The binder covered a surface made mostly of β-strands on a sporulation protein from Bacillaceae. Hydrophobic side chains lay there beside lysine and arginine residues, with stretches of backbone open to hydrogen bonding.

Target sequence: MLLRKWMSRLGIGAAKIDLVLDSEIYKQGDVINGRYDIYGGTIEQKLKRIESDLVQTLNGKETHILNNCIYTASTVMAEENRAISFKCRLPEQLPLTDEKTTYKFVTKLIFENGTDSLDHDEIRVIPQ

The starting antibody Fv: VH: QVQLQQWGAGLLKPSETLSLTCAVYGGSLSNQFWSWIRQPPGKGLEWIGEIDDSGGTNYNPSLKSRVTMSVDTSKNQFSLKVSSVTAADTAVYFCARENNIGLGFDVWGKGTTVTVSS VL: QSVLTQPPSASGTPGQRVSISCSGSSSNILGEFVWWYQQLPGTAPKLLIFDNGGRPSGVPDRFSGSKSGTSASLAISGLRSEDEADYYCAATDSSGTVWVFGTGTKVTVL

A model of the two together, with the target as the first chain:
């Protein structure tokens, strides 16, 4: 029991998150629909907040374009699977994906014990 | 901490146009969806529609022919118009924020009572 | 027409557990997610439960939600006099774009 809790505080056997989107390719100004699938780890963990940002990388420099955060008092039970809904709109004047410009959603589960889980989901932005 | 303040004319005659405005404080209209929801006296909640900061809308199909929503990003406000009102449009009207992650309508205005008289 | 049906009323004494059901019609709703709202007399609704069973920060843990198939449930354990309110479930239709509220349940604390 203590070893599993200690390992979870180091991120070993912690809950995981995966963003499931309705597409991999979006036009500027599109509404993105999706869900976060949360997979419980080896122990129960009390979720404090979820952060999910759209991150642009332009010539190696990362900029957070869309910032989303919620606070919750939910518990993720050991080995529990649950989902959280997601919906956002891309800016209409968002630079297109090319060799120098890429986009990803970076999602972070933050637990009360100070651990977190991280997920990255790449998307491509095309013209309207 | 986001707060919503709403206003508009509360007494209308049949066939007039209802017009309500909601101002957003402590946050931005950007990257969010914004809704109007109404509640007739002694009855339940009815979703009217949503708008985003680009002016994109989705409306309740039962009301779509009479509803127009708009956004003014320079004032951090969004608005509702309902044309050709009747007594059936008498309700308390709420504005609300639809959160992008999971929370649904997590912030609400205090409501504006609209009465349609004969 | 999309409908989320709730019992019109429910009651209990202080300390009891009260449960409220929310059922979707076969044609449209209770996709993946159900929300619950509390409306105290004379006030705007307040989010109580999101995404079937999530609790926003600040909502007491005596409120819990669950969903199975086309039916969802809100439970209030340790009932208190301040829980006397109207409760609404909500969901989106099959398209995911149209919000629908339940018919509402008045909870009375005896």
């Amino acid at each position: 029991m203590l070893l599993r809790k200690w390992m979870s505080r180091l991120g070993i056997g912690a809950a995981k998150i995966d963003l499931v989107l309705d597409s991999e390719i979006y036009k500027q100004g599109d509404v993105i629909n999706g869900r976060y699938d949360i997979y419980g780890g080896t122990i129960e963990q009390k979720l404090k907040r979820i952060e999910s940002d759209l991150v642009q990388t332009l010539n190696g420099k990362e900029t957070h374009i869309l910032n989303n955060c919620i606070y919750t008092a939910s518990t993720v039970m050991a080995e529990e699977n649950r989902a959280i809904s997601f919906k956002c709109r891309l800016p209409e004047q968002l630079p297109l994906t090319d060799e120098k410009t890429t986009y990803k959603f970076v999602t972070k589960l933050i637990f009360e014990n100070g651990t977190d889980s991280l997920d990255h989901d790449e998307i491509r932005v095309i013209p309207q | 901490q986001v707060q919503l303040q709403q206003w508009g004319a509360g007494l209308l005659k049949p066939s007039e146009t209802l017009s309500l405005t909601c101002a957003v404080y402590g946050g931005s209209l950007s990257n969010q969806f914004w809704s109007w929801i109404r509640q007739p006296p002694g009855k339940g909640l009815e979703w009217i529609g949503e708008i985003d900061d680009s002016g994109g809308t989705n409306y309740n199909p039962s009301l779509k022919s009479r509803v127009t929503m708009s956004v003014d990003t320079s004032k951090n406000q969004f608005s509702l118009k309902v044309s050709s009102v009747t007594a059936a449009d008498t309700a308390v009207y709420f504005c609300a924020r639809e959160n992008n992650i999971g929370l649904g309508f997590d912030v609400w205005g205090k409501g504006t009572t609209v009465t349609v008289s004969s | 027409q999309s409908v989320l049906t709730q019992p019109p009323s429910a009651s209990g004494t202080p300390g009891q557990r009260v449960s409220i059901s929310c059922s979707g019609s076969s044609s449209n709703i209770l996709g993946e997610f159900v929300w619950w709202y509390q409306q105290l007399p004379g006030t705007a609704p307040k989010l109580l439960i999101f995404d079937n069973g999530g609790r926003p920060s600040g909502v007491p843990d005596r409120f819990s939600g669950s969903k199975s198939g086309t039916s969802a449930s809100l439970a209030i354990s340790g009932l208190r006099s301040e829980d006397e309110a109207d409760y609404y479930c909500a969901a989106t239709d099959s398209s995911g774009t149209v919000w629908v509220f339940g018919t509402g349940t008045k909870v009375t604390v005896l």

HC and LC mark the antibody's heavy and light chains, and residues without either prefix belong to the target. Numbering runs sequentially along each chain. All structures and binding effects were computed rather than measured.

In the starting model, HC Asn100 and HC Gly102 paired with the backbone of Lys87 and Ser85, while LC Arg55 and LC Ser57 paired with Ala73 and Tyr71. Salt bridges joined HC Glu50 and HC Glu98 to Lys87, HC Asp52 to Arg89, and LC Glu32 to Arg35. Each round compared a replacement with the working design, the best up to that point, and only improvements were kept.

## Round 1: LC D51W

Replacing aspartate with tryptophan in CDR-L2, LC D51W, had a strongly negative predicted effect. LC Asp51 had rested against Ile84 and Ser85, hydrogen bonding to the serine's backbone and side chain. The variant could not be placed reliably on the target, so either the added bulk or the lost bonds could have been responsible.

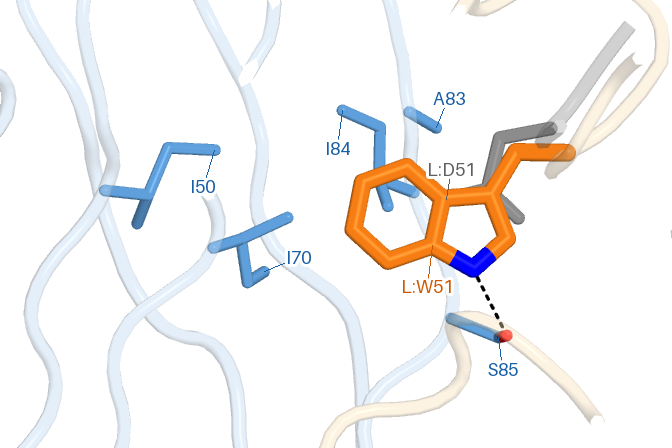
LC D51W is shown with the old side chain in gray, the new one in orange, and target residues Ile50, Ile70, Ala83, Ile84 and Ser85 in blue. Here and below, any dashes link polar atoms that lie close in one sampled model; some don't hold up in repeat predictions, and the text doesn't count them.

## Round 2: LC D51Y

LC D51Y put tyrosine at the same position, and the predicted effect was again strongly negative. No dependable model of the complex emerged. Tyrosine can hydrogen bond, but its hydroxyl lies at the far end of a ring, probably too distant to take over the aspartate's bonds with Ser85.

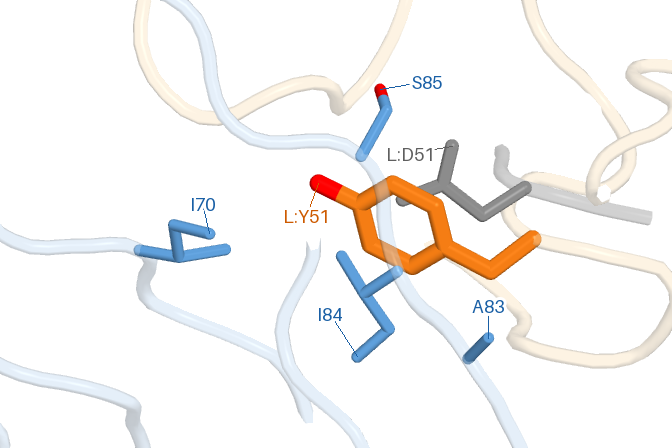
LC D51Y appears beside target residues Ile70, Ala83, Ile84 and Ser85.

## Round 3: HC F33W

For HC F33W, in CDR-H1, the predicted effect was negative. Phenylalanine had lain against Val31, Lys87 and Cys88, whereas tryptophan kept Val31 and Lys87 but traded Cys88 for Arg89. The larger ring apparently fitted this patch less well.

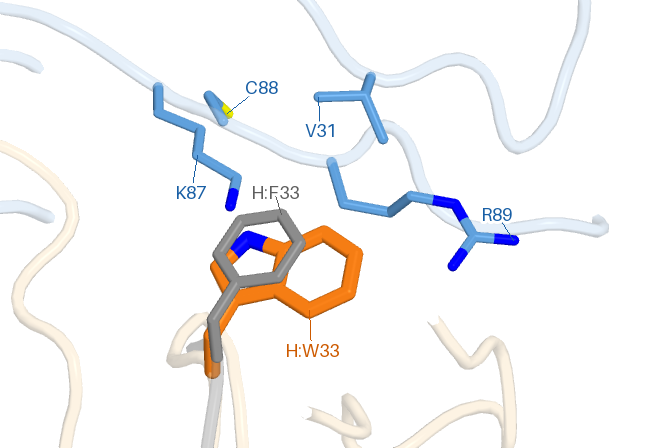
HC F33W is drawn with target residues Val31, Lys87, Cys88 and Arg89.

## Round 4: LC D51V

The replacement LC D51V produced a large negative predicted effect. The binding arrangement became uncertain even though valine is close to aspartate in size. Bulk alone therefore seemed a poor explanation at this position, and the loss of the carboxylate's bonds to Ser85 a likelier one.

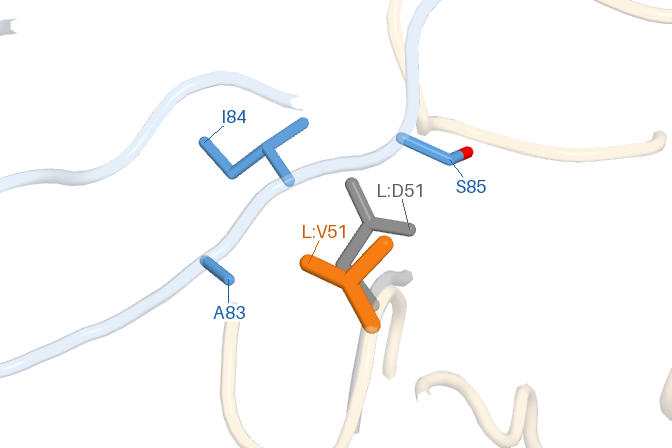
Target residues Ala83, Ile84 and Ser85 accompany LC D51V.

## Round 5: HC I101F

HC I101F introduced a ring into CDR-H3, with a negative predicted effect. Isoleucine had nestled among Tyr36, Ser52, Asn68, Ile70 and Phe86. Phenylalanine retained these neighbours and also reached Ile50, so the contacts alone did not explain the decline. This largely hydrophobic site may have suited a branched shape better than a flat ring.

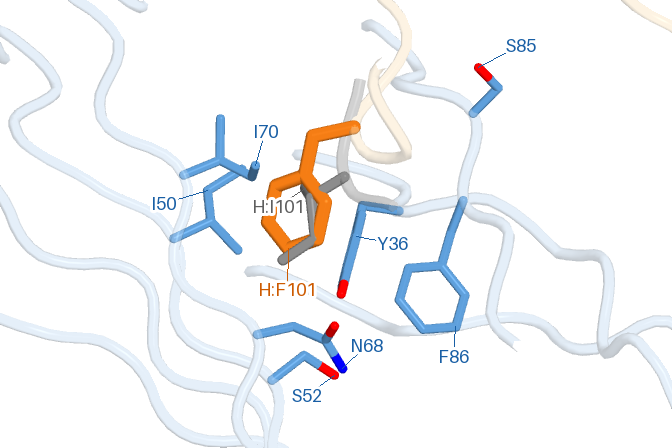
HC I101F is shown among target residues Tyr36, Ile50, Ser52, Asn68, Ile70, Ser85 and Phe86.

## Round 6: HC D53Q

The predicted effect of HC D53Q, in CDR-H2, was neutral. Neither aspartate nor glutamine engaged the target consistently, which suggested that this charge mattered little. Elsewhere, HC Asn100 stopped packing against Lys87 at no evident cost.

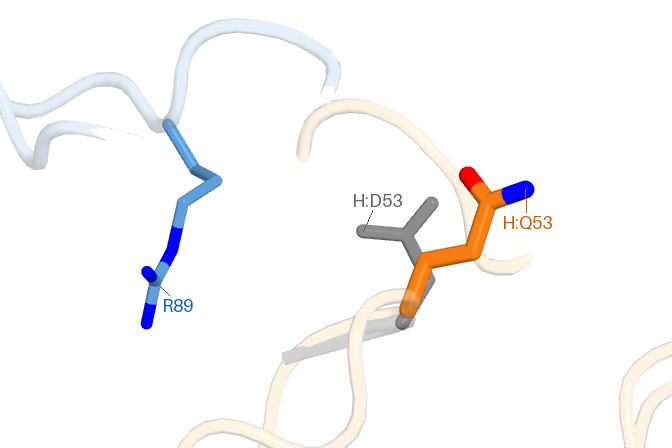
HC D53Q is pictured with target residue Arg89.

## Round 7: HC N100E

With HC N100E, in CDR-H3, the predicted effect was negative. Asparagine had packed against Asn68 and hydrogen bonded to it. Glutamate preserved the backbone pairing and packing with Lys87 and touched Cys88, but let go of Asn68. HC Ile101 also lost Phe86, while LC Trp35 gained contact with Ser85. The longer, charged side chain formed no salt bridge and may have unsettled the loop.

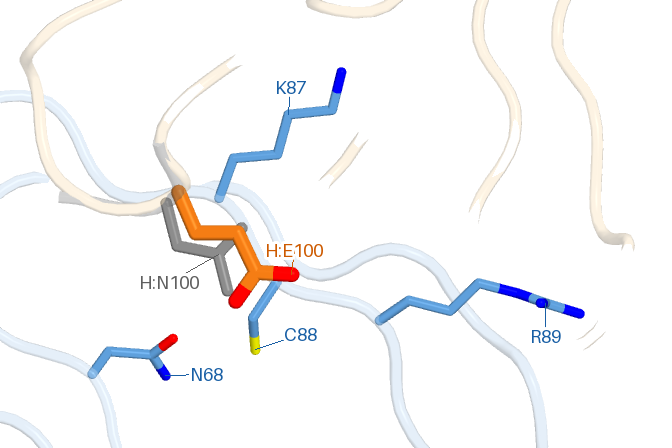
HC N100E appears with target residues Asn68, Lys87, Cys88 and Arg89.

## Round 8: HC G102L

HC G102L gave a CDR-H3 glycine a side chain, and the predicted effect was strongly negative. Glycine had bonded backbone to backbone with Ser85, and the leucine variant had no trustworthy placement. That close approach probably needed glycine's small size or its conformational freedom.

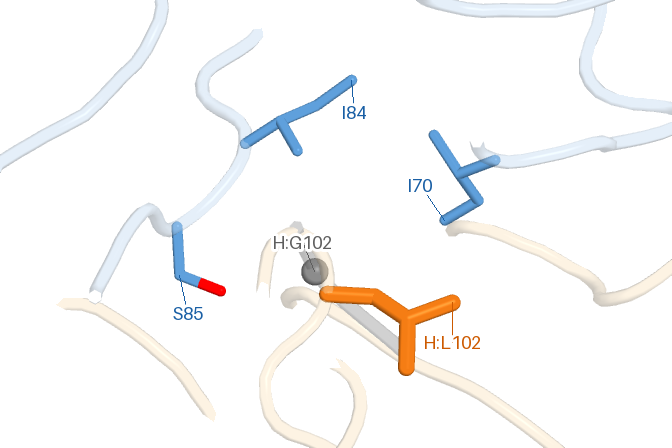
HC G102L is drawn beside target residues Ile70, Ile84 and Ser85.

## Round 9: LC D51P

A large negative predicted effect followed LC D51P. The complex was too uncertain for new contacts to be read. Proline has no polar side chain to offer Ser85, and its ring may also have distorted CDR-L2.

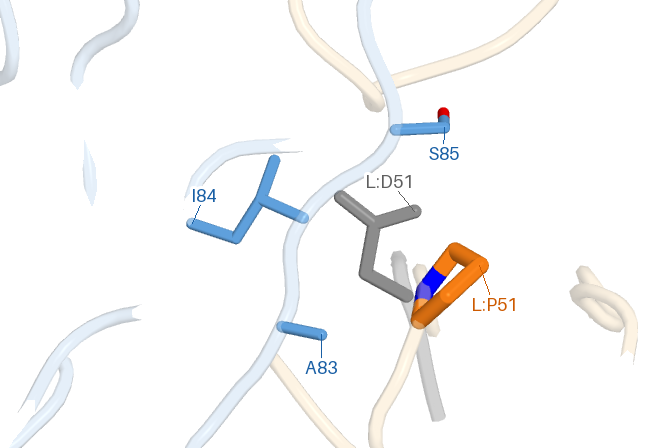
LC D51P is shown with target residues Ala83, Ile84 and Ser85.

## Round 10: LC D51F

LC D51F installed phenylalanine, whose predicted effect was strongly negative as well. Once more, no reliable binding geometry emerged. Despite the hydrophobic Ile84 nearby, every replacement here pointed to a need for aspartate's short, polar reach to Ser85. The starting sequence remained the working design.

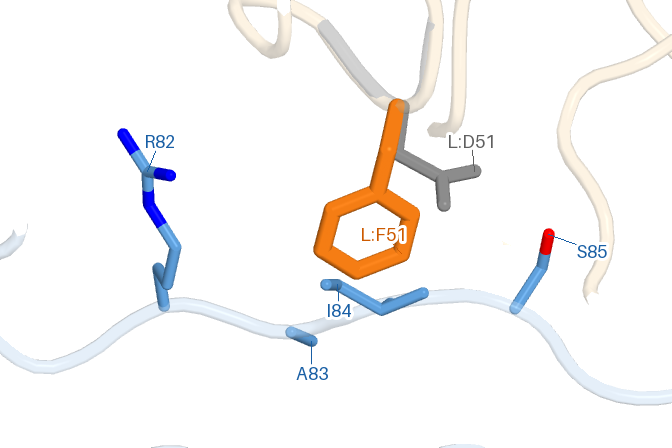
The LC D51F variant is laid onto the earlier design's pose, with target residues Arg82, Ala83, Ile84 and Ser85.

## Round 11: LC G54N

LC G54N, in CDR-L2, had a strongly positive predicted effect. Glycine had only grazed Ser74. Asparagine hydrogen bonded to Arg82 and leaned on Ile84, which LC Phe50 now touched too. A short amide seemed well suited to bridging the gap to this strand and meeting arginine's hydrogen bond donors. The replacement entered the working design.

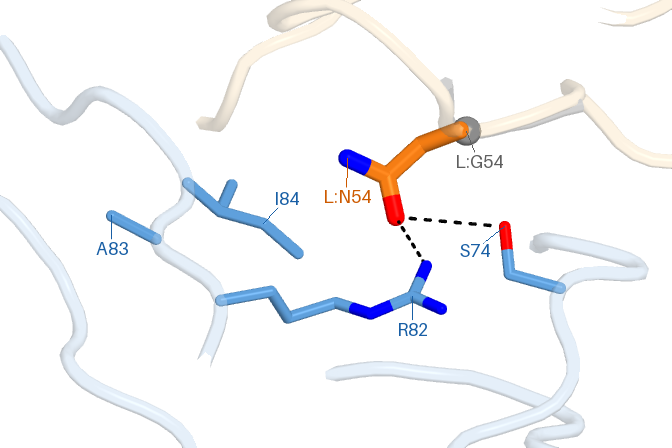
LC G54N appears with target residues Ser74, Arg82, Ala83 and Ile84.

## Round 12: LC F50L

The framework replacement LC F50L was neutral in its predicted effect. Phenylalanine had covered Ile70, Thr72 and Ile84, while leucine reached only Ile70. Other contacts shifted, with HC Leu103 moving from Ile70 to Ser85, HC Gly102 adding a bond to Ser85, and LC Phe33 losing Ile84. Gains and losses may have cancelled, and phenylalanine stayed.

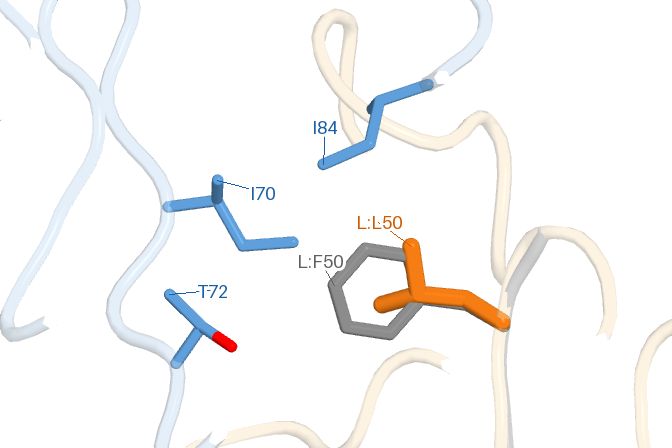
LC F50L is pictured with target residues Ile70, Thr72 and Ile84.

## Round 13: LC G53N

For LC G53N, in CDR-L2, the predicted effect was positive. Where glycine had merely brushed Arg82, asparagine hydrogen bonded to it through both backbone and side chain. The neighbouring LC Asn54 also gained a bond to the Ala83 backbone. The adjacent amides plausibly secured the loop against this strand, and LC G53N was carried forward.

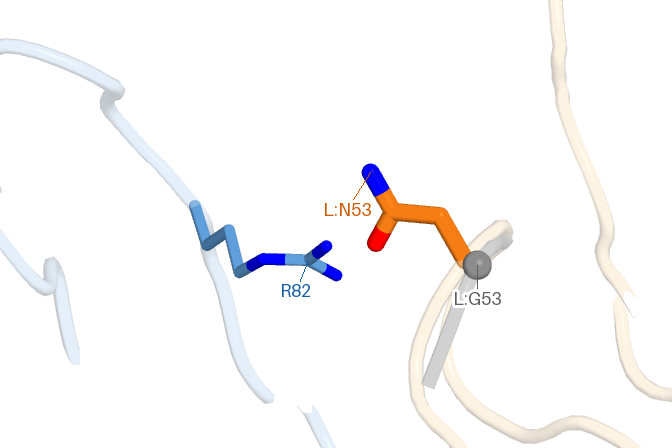
LC G53N is drawn with target residue Arg82.

## Round 14: LC G96F

LC G96F placed a ring in CDR-L3, and its predicted effect was positive. Glycine had made no lasting contact, but phenylalanine lay against Asn33, Ser85 and Lys87, and its backbone hydrogen bonded to Lys87.

CDR-H3 adjusted too. HC Ile101 reached Ile50 and Cys69, HC Leu103 left Ile70, and HC Asn100 exchanged its Asn68 bond and Lys87 packing for a further bond to the Lys87 backbone. The benefit probably came from the ring covering more of the target, perhaps helped by these shifts. The working design took on this replacement.

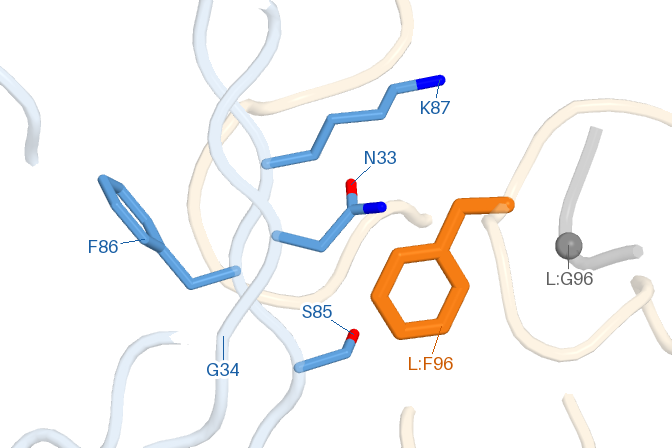
LC G96F is shown among target residues Asn33, Gly34, Ser85, Phe86 and Lys87.

## Round 15: HC S30N

HC S30N, in CDR-H1, had no appreciable predicted effect. Neither side chain held a contact with the target. The adjacent HC Asn31 lost its bond to the Asn67 backbone without a clear penalty, and serine was retained.

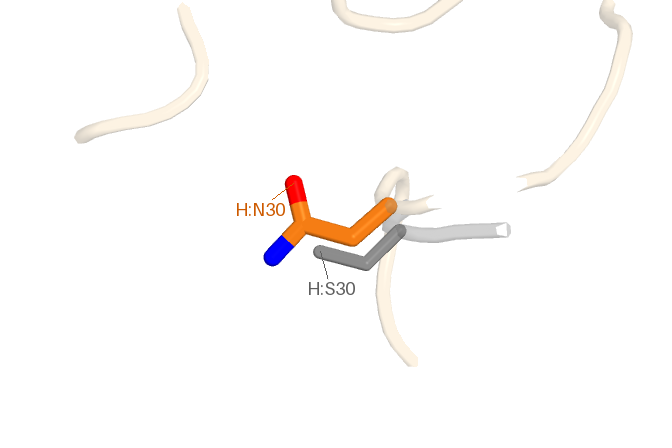
HC S30N is shown with no target residue near enough to draw.

## Round 16: LC S95G

The predicted effect was neutral for LC S95G, in CDR-L3. Serine had scarcely met Asn33, whereas glycine bonded to it through its backbone. LC Phe33 lost contact with Ile84, possibly offsetting that gain, and the replacement was not kept.

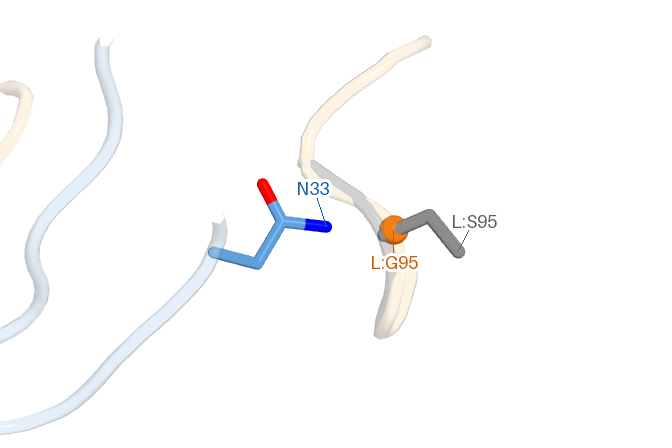
LC S95G appears beside target residue Asn33.

## The resulting design

The best design combined LC G54N, LC G53N and LC G96F. Their joint predicted effect relative to the start was strongly positive, and the interface was modelled with confidence.

Its sequence: VH: QVQLQQWGAGLLKPSETLSLTCAVYGGSLSNQFWSWIRQPPGKGLEWIGEIDDSGGTNYNPSLKSRVTMSVDTSKNQFSLKVSSVTAADTAVYFCARENNIGLGFDVWGKGTTVTVSS VL: QSVLTQPPSASGTPGQRVSISCSGSSSNILGEFVWWYQQLPGTAPKLLIFDNNNRPSGVPDRFSGSKSGTSASLAISGLRSEDEADYYCAATDSSFTVWVFGTGTKVTVL

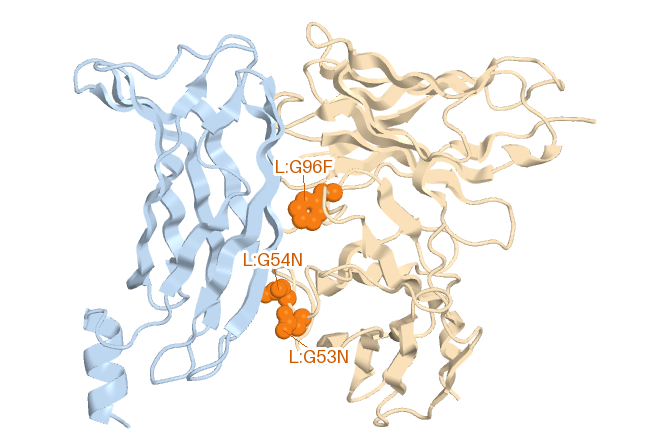
The whole final complex is shown with the target in pale blue, the binder in pale orange, and the side chains introduced by LC G53N, LC G54N and LC G96F as orange spheres.

## What the predictions favored

The predictions favored a binder that closely followed the strand from Arg82 to Arg89. At its centre, Ser85 was best met by aspartate at LC 51 and glycine at HC 102. Nearby, asparagine was preferred to glutamate at HC 100, isoleucine to phenylalanine at HC 101, and phenylalanine to tryptophan at HC 33. The acidic partners of Arg35, Lys87 and Arg89 persisted in the final model, as did the backbone pairing with Tyr71 and Ala73, although none was tested by replacement.

The predicted gains came from glycines that had made little or no contact: short amides at LC 53 and LC 54 engaged Arg82, and an aromatic ring at LC 96 covered Asn33, Ser85 and Lys87. The predictions argued against aromatic or nonpolar residues at LC 51, bulk at HC 102, and larger side chains at the already well-packed HC 33, HC 100 and HC 101.